The target is a transglycosylase SLT domain-containing protein. Its binding site combines helical surface with exposed loops, which offer backbone groups as well as side chains to a partner.

Target sequence: MHFTQFKELVVIPTLKYLDPEIPYSETAADLLMMTAAHESLRCRYIKQYQGPALGVFQMEPATEKDIFDNYLIYRAPLLNKIKALMSEQDNQLIVNLGYATAMARVHYFRDHKALPLQNEDNYSAYIESLGDYAKRVYNTKEGKATPARYVTDYENWKADLY

The starting design is a 76-residue minibinder: DQRLEDSLKYIKAYLREVIIIHESPKAKPEQKKKRAENYKSKILDIQKQYPAVKKNEEWKEAYKEFLKYFDEIMKQ

Modelled complex:
């Protein structure tokens, strides 16, 4: 997947669509790009090998269900925006990049900690904090990735102009 | 300042969430308290990362209003 095309044509438009229910920020866009960089190897895979995770953000069906049943049900405006992204086709996390992006963003927004703020004076501290955040919230205990791996996968994808 | 703009967007979203929690007819008091505490934790995390934000007037107004609803939830 081309980094700039995915970021500008899928991730940013989807996150802006969720605003103001879930605020858009450049940190949120960076977080989703970092998640896809690591979880699906730059959107190379759309289904986990021998596991339940689905789509370019590798969300488990149990997580998808929990978001609807225990979070979105209490937030009608946000629920309506999410439903408006969906078709009746099965496997929306796989076939619908906008829906998959929105659901990954909702998953992060449910966390009790705020996102790292942009820090132009110390990019290293910023991006390392973002890697810690992604690892803590998105990777399970069975996940063997480190925060540093999230950062490396993101930076390598960002540097790849092709 | 992009950090200020983002911080103000987030605290306004957290304020909307605590109003939703406060006005929810179906949630149990303990559930409301836990959800409200999560949003306060997010505000405190922003202040920890960006201490100067506490001096901004729009931030102060939003946080004061947030604490109004937060305190009402905590009394239940």

The binder's first helix lies across the target's Pro23, Ser25 and Phe109, while its second follows the target loop from His112 to Leu117. All structures and binding effects described here are computed predictions, not experimental observations. Each candidate carries one mutation and is compared with the parent sequence, the best design up to that point.

## Position 45: glutamate

The binder's Asp45, in the second helix, hydrogen-bonds to the backbone of target Ala114. What happens when Asp45→Glu lengthens it by one carbon?

The mutation is predicted to impair binding and is dropped. Glutamate keeps the hydrogen bond, but packing against the target's Pro20, Arg75 and Gln118 disappears elsewhere. Accommodating the longer side chain may shift the whole binder.

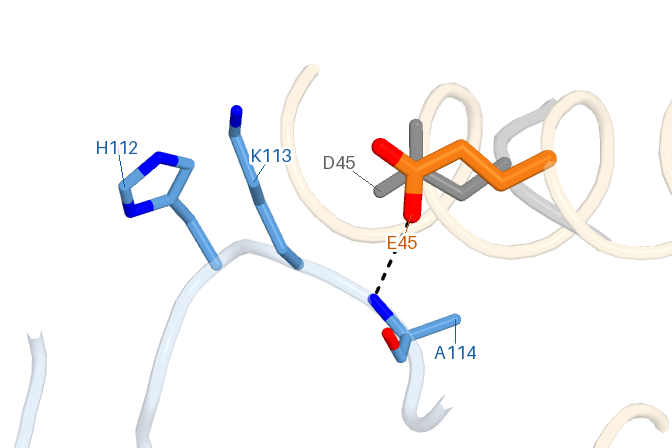
Asp45→Glu, with the old side chain in gray, the new one in orange, and target residues His112, Lys113 and Ala114 in blue. Here and below, any dashes link polar atoms that lie close in one sampled model; some don't hold up in repeat predictions, and the text doesn't count them.

## Position 3: asparagine

Early in the first helix, binder Arg3 rests against target Leu117 and Gln118. How does the shorter, neutral side chain of Arg3→Asn fare?

This candidate is a better predicted binder and becomes the parent sequence. Asn3 hydrogen-bonds to the backbone of Gln118, and the binder's Lys9 and Glu17 gain hydrogen bonds to the target's Tyr24 backbone and Tyr71, respectively. A compact amide may seat the helix better than a long, flexible arginine.

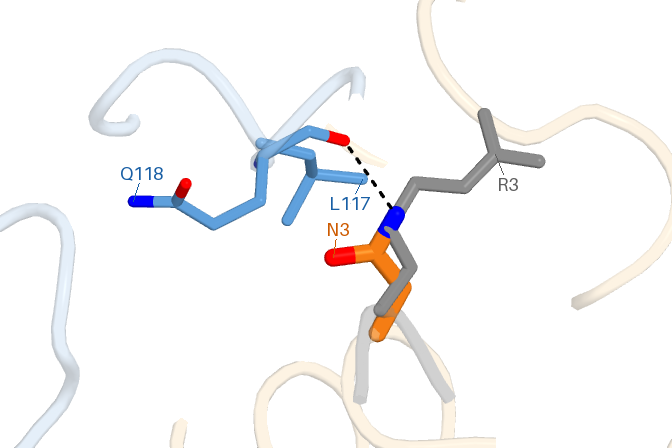
Arg3→Asn beside target Leu117 and Gln118.

## Position 7: asparagine

One turn along, binder Ser7 only grazes target Leu117. Does Ser7→Asn make a difference?

It is predicted to bind far worse, so serine stays. Asparagine makes no closer contact, while the binder loses its bond to the target's Tyr24 backbone and its packing on target Pro116. Perhaps the extra bulk disturbs how the helices sit.

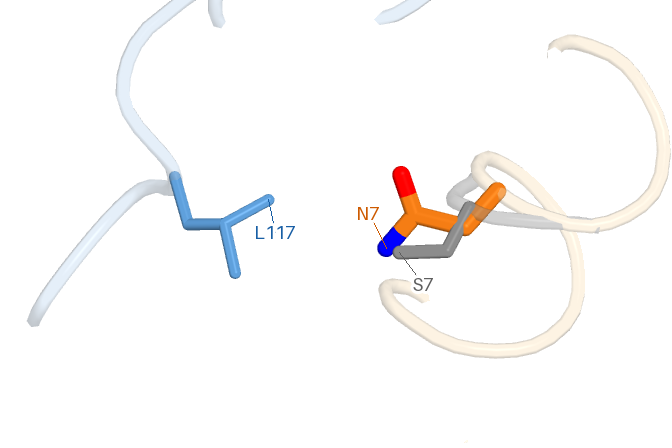
Ser7→Asn near target Leu117.

## Position 42: valine

From the second helix, binder Lys42 hydrogen-bonds to the backbones of target Phe109 and Asp111 and lies against His112, Lys113 and Ala114. What follows when Lys42→Val removes its charged tip?

Predicted binding is essentially unchanged, and lysine is retained. Valine gives up both side-chain hydrogen bonds but keeps the packing and a backbone-to-backbone bond with His112. A close nonpolar fit to this loop may be enough.

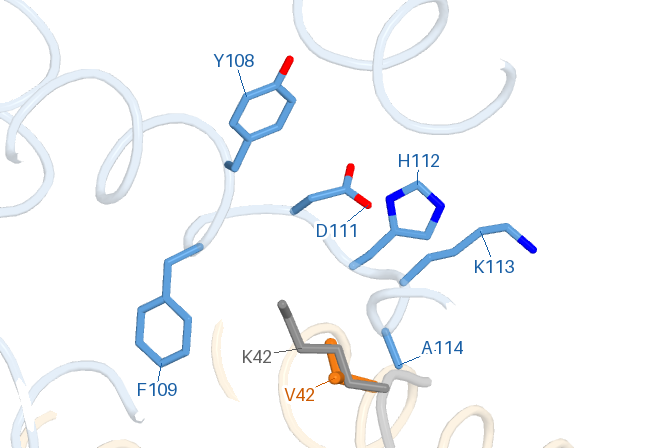
Lys42→Val with target Phe109 and Asp111 through Ala114.

## Position 49: glutamate

Binder Gln49, late in the second helix, contacts target Pro116 and Leu117 and hydrogen-bonds to the backbones of Leu115 and Leu117. How does Gln49→Glu, similar in shape but charged, compare?

The change is computed to be favorable and joins the parent sequence. Glutamate keeps the packing and the Leu117 bond, though it loses the Leu115 bond, as expected without an amide donor. Binder Asp45 also gains a salt bridge to target Lys113, so the benefit may be indirect.

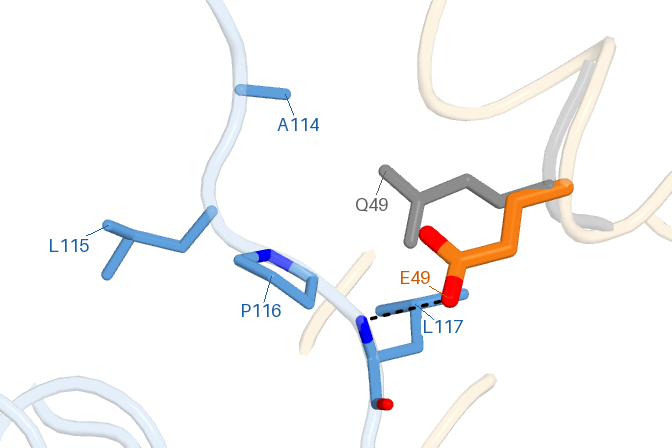
Gln49→Glu alongside target Leu115, Pro116 and Leu117.

## Position 42: alanine

Binder Lys42 still spans the target loop from Asp111 to Ala114. What does Lys42→Ala do, leaving just a methyl group?

It yields a much poorer predicted binder and is discarded. Alanine scarcely reaches His112 and Ala114, and the first helix loses its bonds to the target's Gln118 and Tyr24. Set beside valine, this suggests that the position needs enough bulk to support the loop.

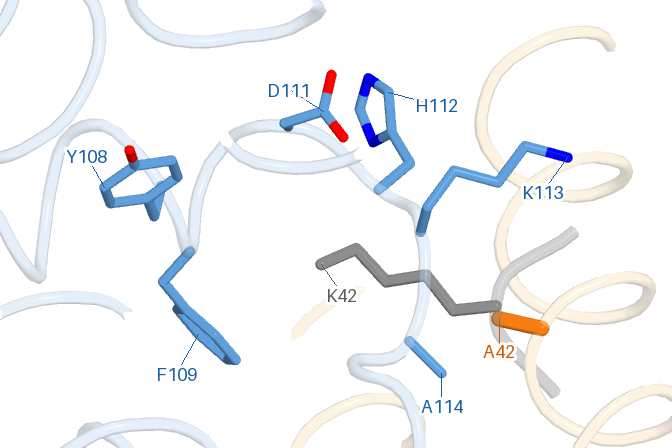
Lys42→Ala facing target His112, Lys113 and Ala114.

## Position 3: glutamine

The amide of binder Asn3 bonds to the backbone of target Gln118. What if Asn3→Gln places that amide one carbon farther out?

This is predicted to impair binding greatly, and asparagine remains. Glutamine preserves the bond and adds contact with target Leu117, yet the first helix loses contacts at target Tyr24 and Ser25. The longer reach may satisfy the local bond at the cost of helix placement.

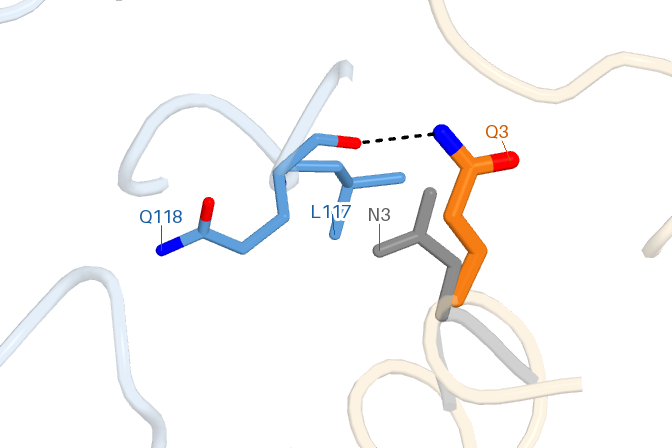
Asn3→Gln next to target Leu117 and Gln118.

## Position 10: arginine

In the first helix, binder Tyr10 sits against target Pro23, Ser25 and Phe109 and hydrogen-bonds to Ser25 and Arg105. What would you expect from Tyr10→Arg?

The candidate is predicted to bind about as well, and the parent sequence keeps tyrosine. Arginine finds different target partners, touching Leu115 and bonding to the backbones of Leu115 and Pro116. Together with new contacts elsewhere at target Asn70 and Tyr74, these may offset what is lost around Ser25.

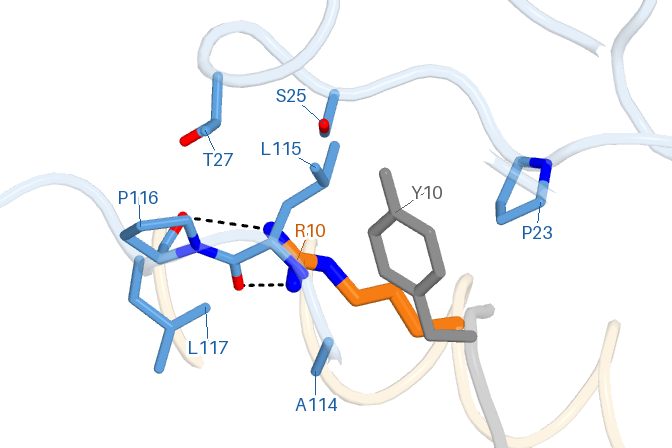
Tyr10→Arg among target Pro23, Ser25, Leu115 and Pro116.

## Position 3: threonine

Binder Asn3 reaches the target's Gln118 backbone with an amide. How does a hydroxyl serve instead, in Asn3→Thr?

The swap is computed to be strongly unfavorable and is not kept. Threonine loses the hydrogen bond and merely brushes target Leu117, while backbone bonds to target Tyr24 and His112 also go. Its hydroxyl probably falls short of Gln118.

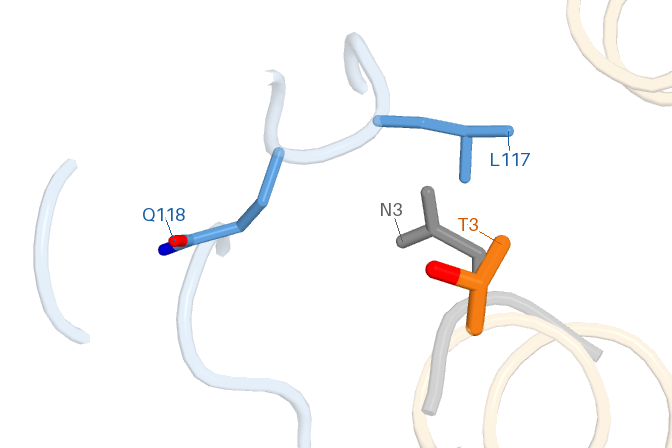
Asn3→Thr with target Leu117 and Gln118.

## Position 7: aspartate

Binder Ser7 has only glancing contact with target Leu117. What comes of adding a negative charge through Ser7→Asp?

The candidate is a far poorer predicted binder and is set aside. No reliable bound arrangement emerges, so there are no contacts to interpret. Aspartate is about the size of asparagine, which hints at a shared problem of fit.

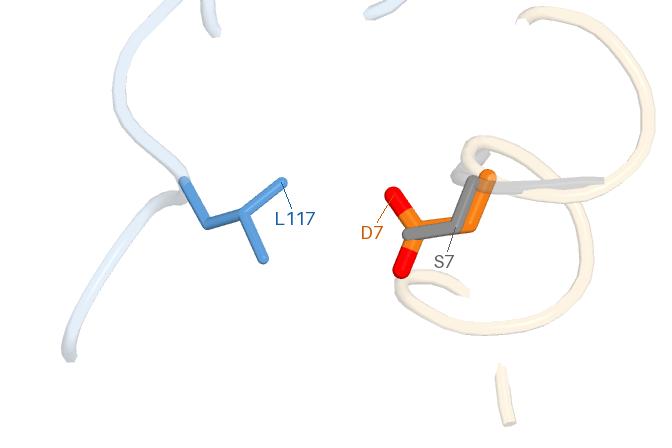
Ser7→Asp beside target Leu117.

## Position 42: glycine

The side chain of binder Lys42 meets target Phe109 and Asp111 through Ala114. How does the design respond when Lys42→Gly removes it altogether?

It is predicted to bind much worse, so lysine stays. The complex cannot be modelled with confidence. Glycine offers the loop no side chain and tends to destabilize helices, and either effect could contribute.

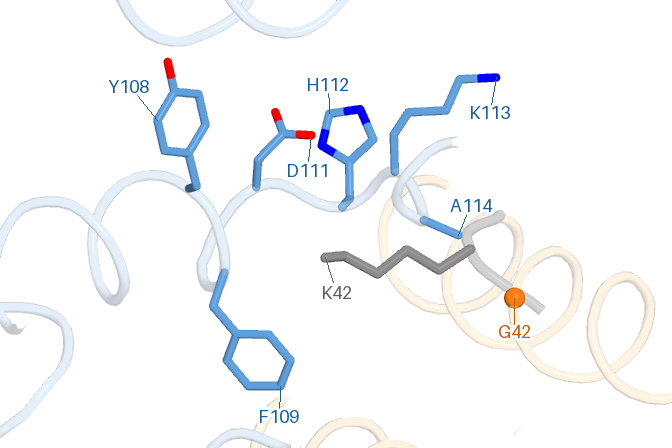
Lys42→Gly opposite target Phe109 and Asp111 through Ala114.

## Position 3: isoleucine

Binder Asn3 bonds to the target's Gln118 backbone, right beside the nonpolar Leu117. Does the hydrophobic mutation Asn3→Ile suit this spot?

It is predicted to impair binding severely and is rejected. The binder's placement is too uncertain to describe. An isoleucine side chain cannot form hydrogen bonds, so losing the link to Gln118 is a plausible cause.

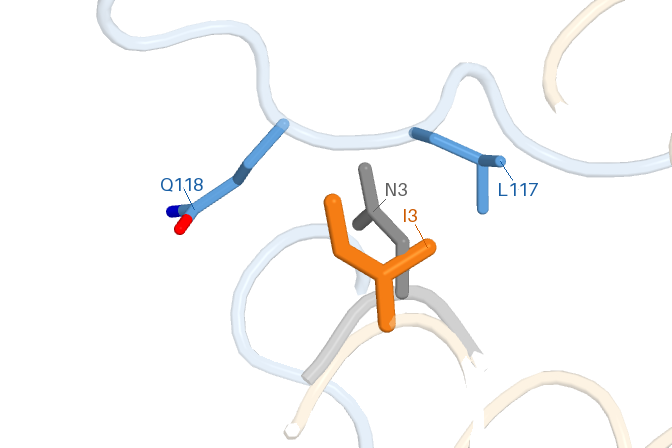
Asn3→Ile near target Leu117 and Gln118.

## Position 42: leucine

Besides making its backbone bonds, binder Lys42 leans on target His112, Lys113 and Ala114. Where does Lys42→Leu land, one carbon larger than valine?

Leucine is computed to be highly unfavorable, leaving the parent sequence as it is. There is no trustworthy complex to inspect, but hydrophobicity alone appears insufficient. Leucine branches farther from the backbone than valine and may put its bulk where the loop has no room.

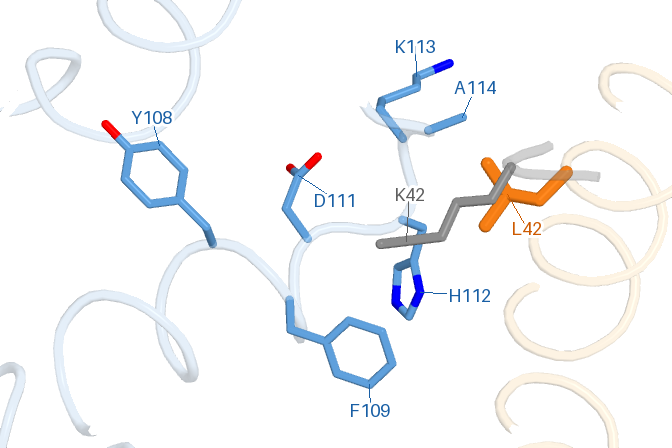
Lys42→Leu with target His112, Lys113 and Ala114.

## Position 9: arginine

Binder Lys9, in the first helix, forms a salt bridge with target Asp19, touches Pro23 and bonds to the Tyr24 backbone. Does Lys9→Arg, which keeps the charge, change anything?

Arginine makes a poorer predicted binder and is not adopted. It rests against Tyr24 but reproduces none of lysine's interactions, and binder Glu17 loses contacts at target Tyr71 and Arg75. The broad guanidinium group may not fit where lysine's compact tip serves both Asp19 and the backbone.

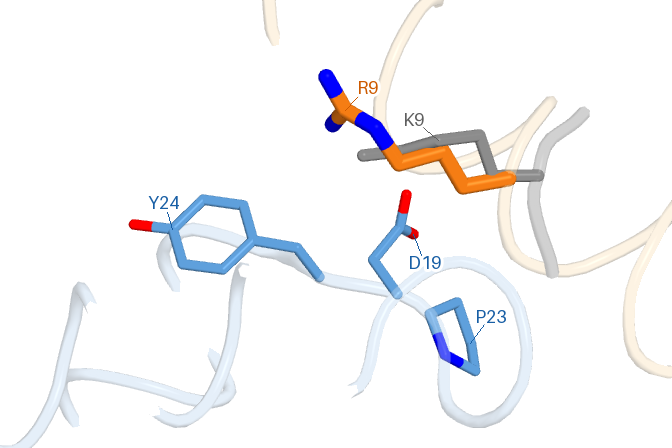
Lys9→Arg among target Asp19, Pro23 and Tyr24.

## Position 50: phenylalanine

In the loop after the second helix, binder Tyr50 lies against target Leu117. What is the effect of removing its hydroxyl with Tyr50→Phe?

The mutation is computed to be roughly neutral, and tyrosine remains. Phenylalanine makes the same contact, suggesting that the ring does the work here.

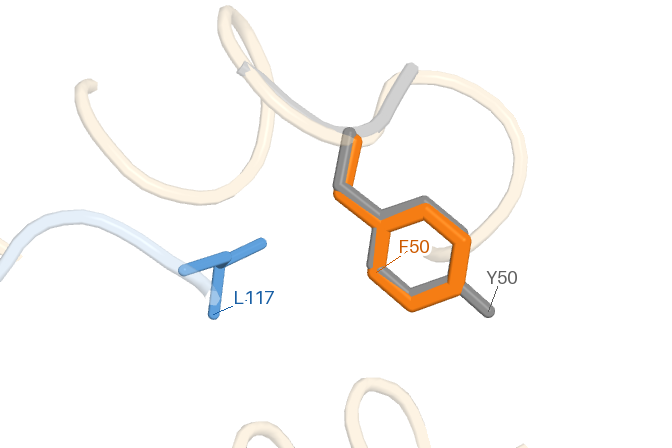
Tyr50→Phe next to target Leu117.

## Position 42: phenylalanine

Binder Lys42 bonds to the backbones of target Phe109 and Asp111 while lining the adjoining loop. How does a flat ring fare there, in Lys42→Phe?

This candidate is predicted to bind far worse and is dropped. The ring contacts target Asp111, His112 and Lys113, but both hydrogen bonds and its packing on Ala114 are gone. Binder Tyr10 also trades target Ser25 for Ala114 and Leu115, as though the bulky ring displaces the binder.

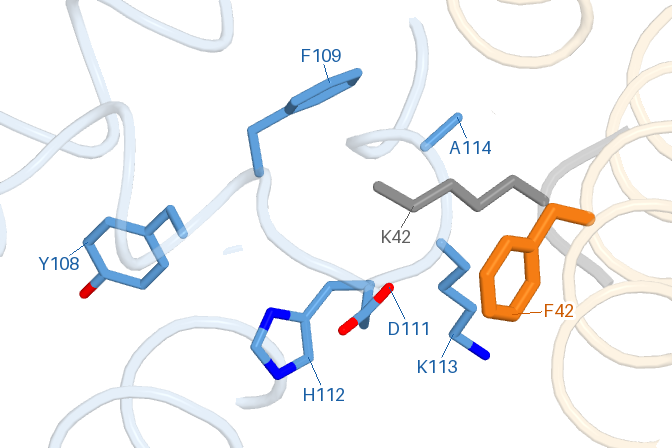
Lys42→Phe alongside target Phe109 and Asp111 through Ala114.

## Position 31: tyrosine

Binder Gln31, in the second helix, has no consistent contact with the target. Does Gln31→Tyr matter?

It is predicted to improve binding and enters the parent sequence. Tyrosine lies against target Tyr74 and hydrogen-bonds to Arg75 and the Asn70 backbone. The binder's Lys26 and Ala27 also meet Tyr74, and its Arg35 meets target Tyr71, although its Glu17 loses a bond there. A ring with a polar tip seems well matched to this aromatic and polar patch.

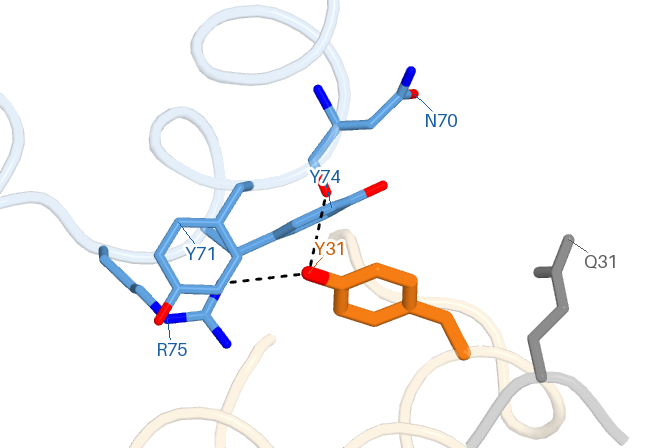
Gln31→Tyr with target Asn70, Tyr71, Tyr74 and Arg75.

## Position 7: arginine

Binder Ser7 still only skims target Leu117. What does the long reach of Ser7→Arg bring?

The mutation is computed to be unfavorable, so serine is kept. Arginine does pack against Leu117 and nothing is lost elsewhere, so the contacts do not explain the result.

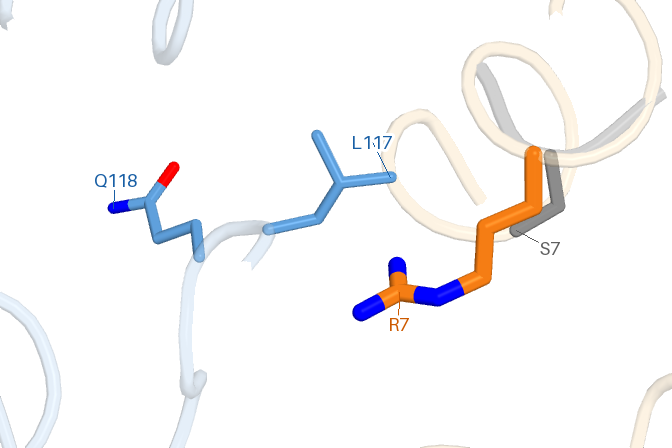
Ser7→Arg near target Leu117 and Gln118.

## What the target wants

The best design combines Arg3→Asn + Gln31→Tyr + Gln49→Glu. It is predicted to bind far better than the starting design, and its interface is modelled with confidence.

Final sequence: DQNLEDSLKYIKAYLREVIIIHESPKAKPEYKKKRAENYKSKILDIQKEYPAVKKNEEWKEAYKEFLKYFDEIMKQ

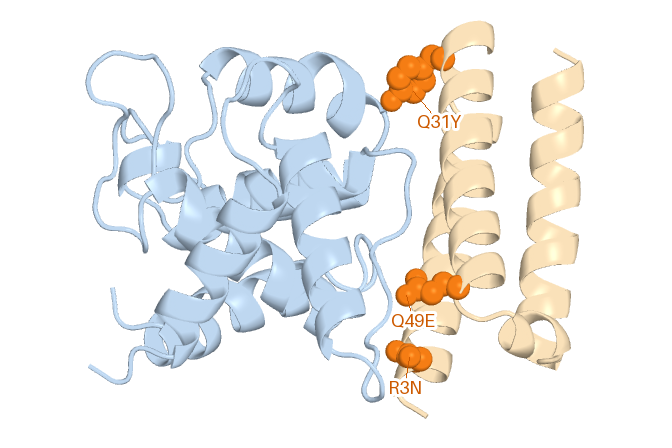
The final complex, with the target in pale blue, the binder in pale orange and the side chains that differ from the start as orange spheres.

Along the target loop from Asp111 to Gln118, the predictions favor side chains sized to meet exposed backbone. At binder position 3 that means asparagine rather than arginine, glutamine, threonine or isoleucine. Aspartate is preferred to glutamate at 45, glutamate is preferred to glutamine at 49, and either tyrosine or phenylalanine serves at 50. Position 42 accepts lysine or, in the earlier parent sequence where it is tested, valine. Glycine, alanine, leucine and phenylalanine are all strongly disfavored there.

Around the target's Asp19 to Ser25, the predictions favor lysine over arginine at binder position 9, whereas position 10 accommodates tyrosine or arginine through different contacts. On the target's Asn70 to Arg75 patch, they favor tyrosine at binder position 31, which supplies both a ring and hydrogen bonds.

They argue against enlarging binder Ser7, despite its slight contact, and against assuming that a conservative mutation is harmless. At binder positions 3 and 45, one extra carbon preserves the local hydrogen bond yet costs distant contacts and impairs predicted binding.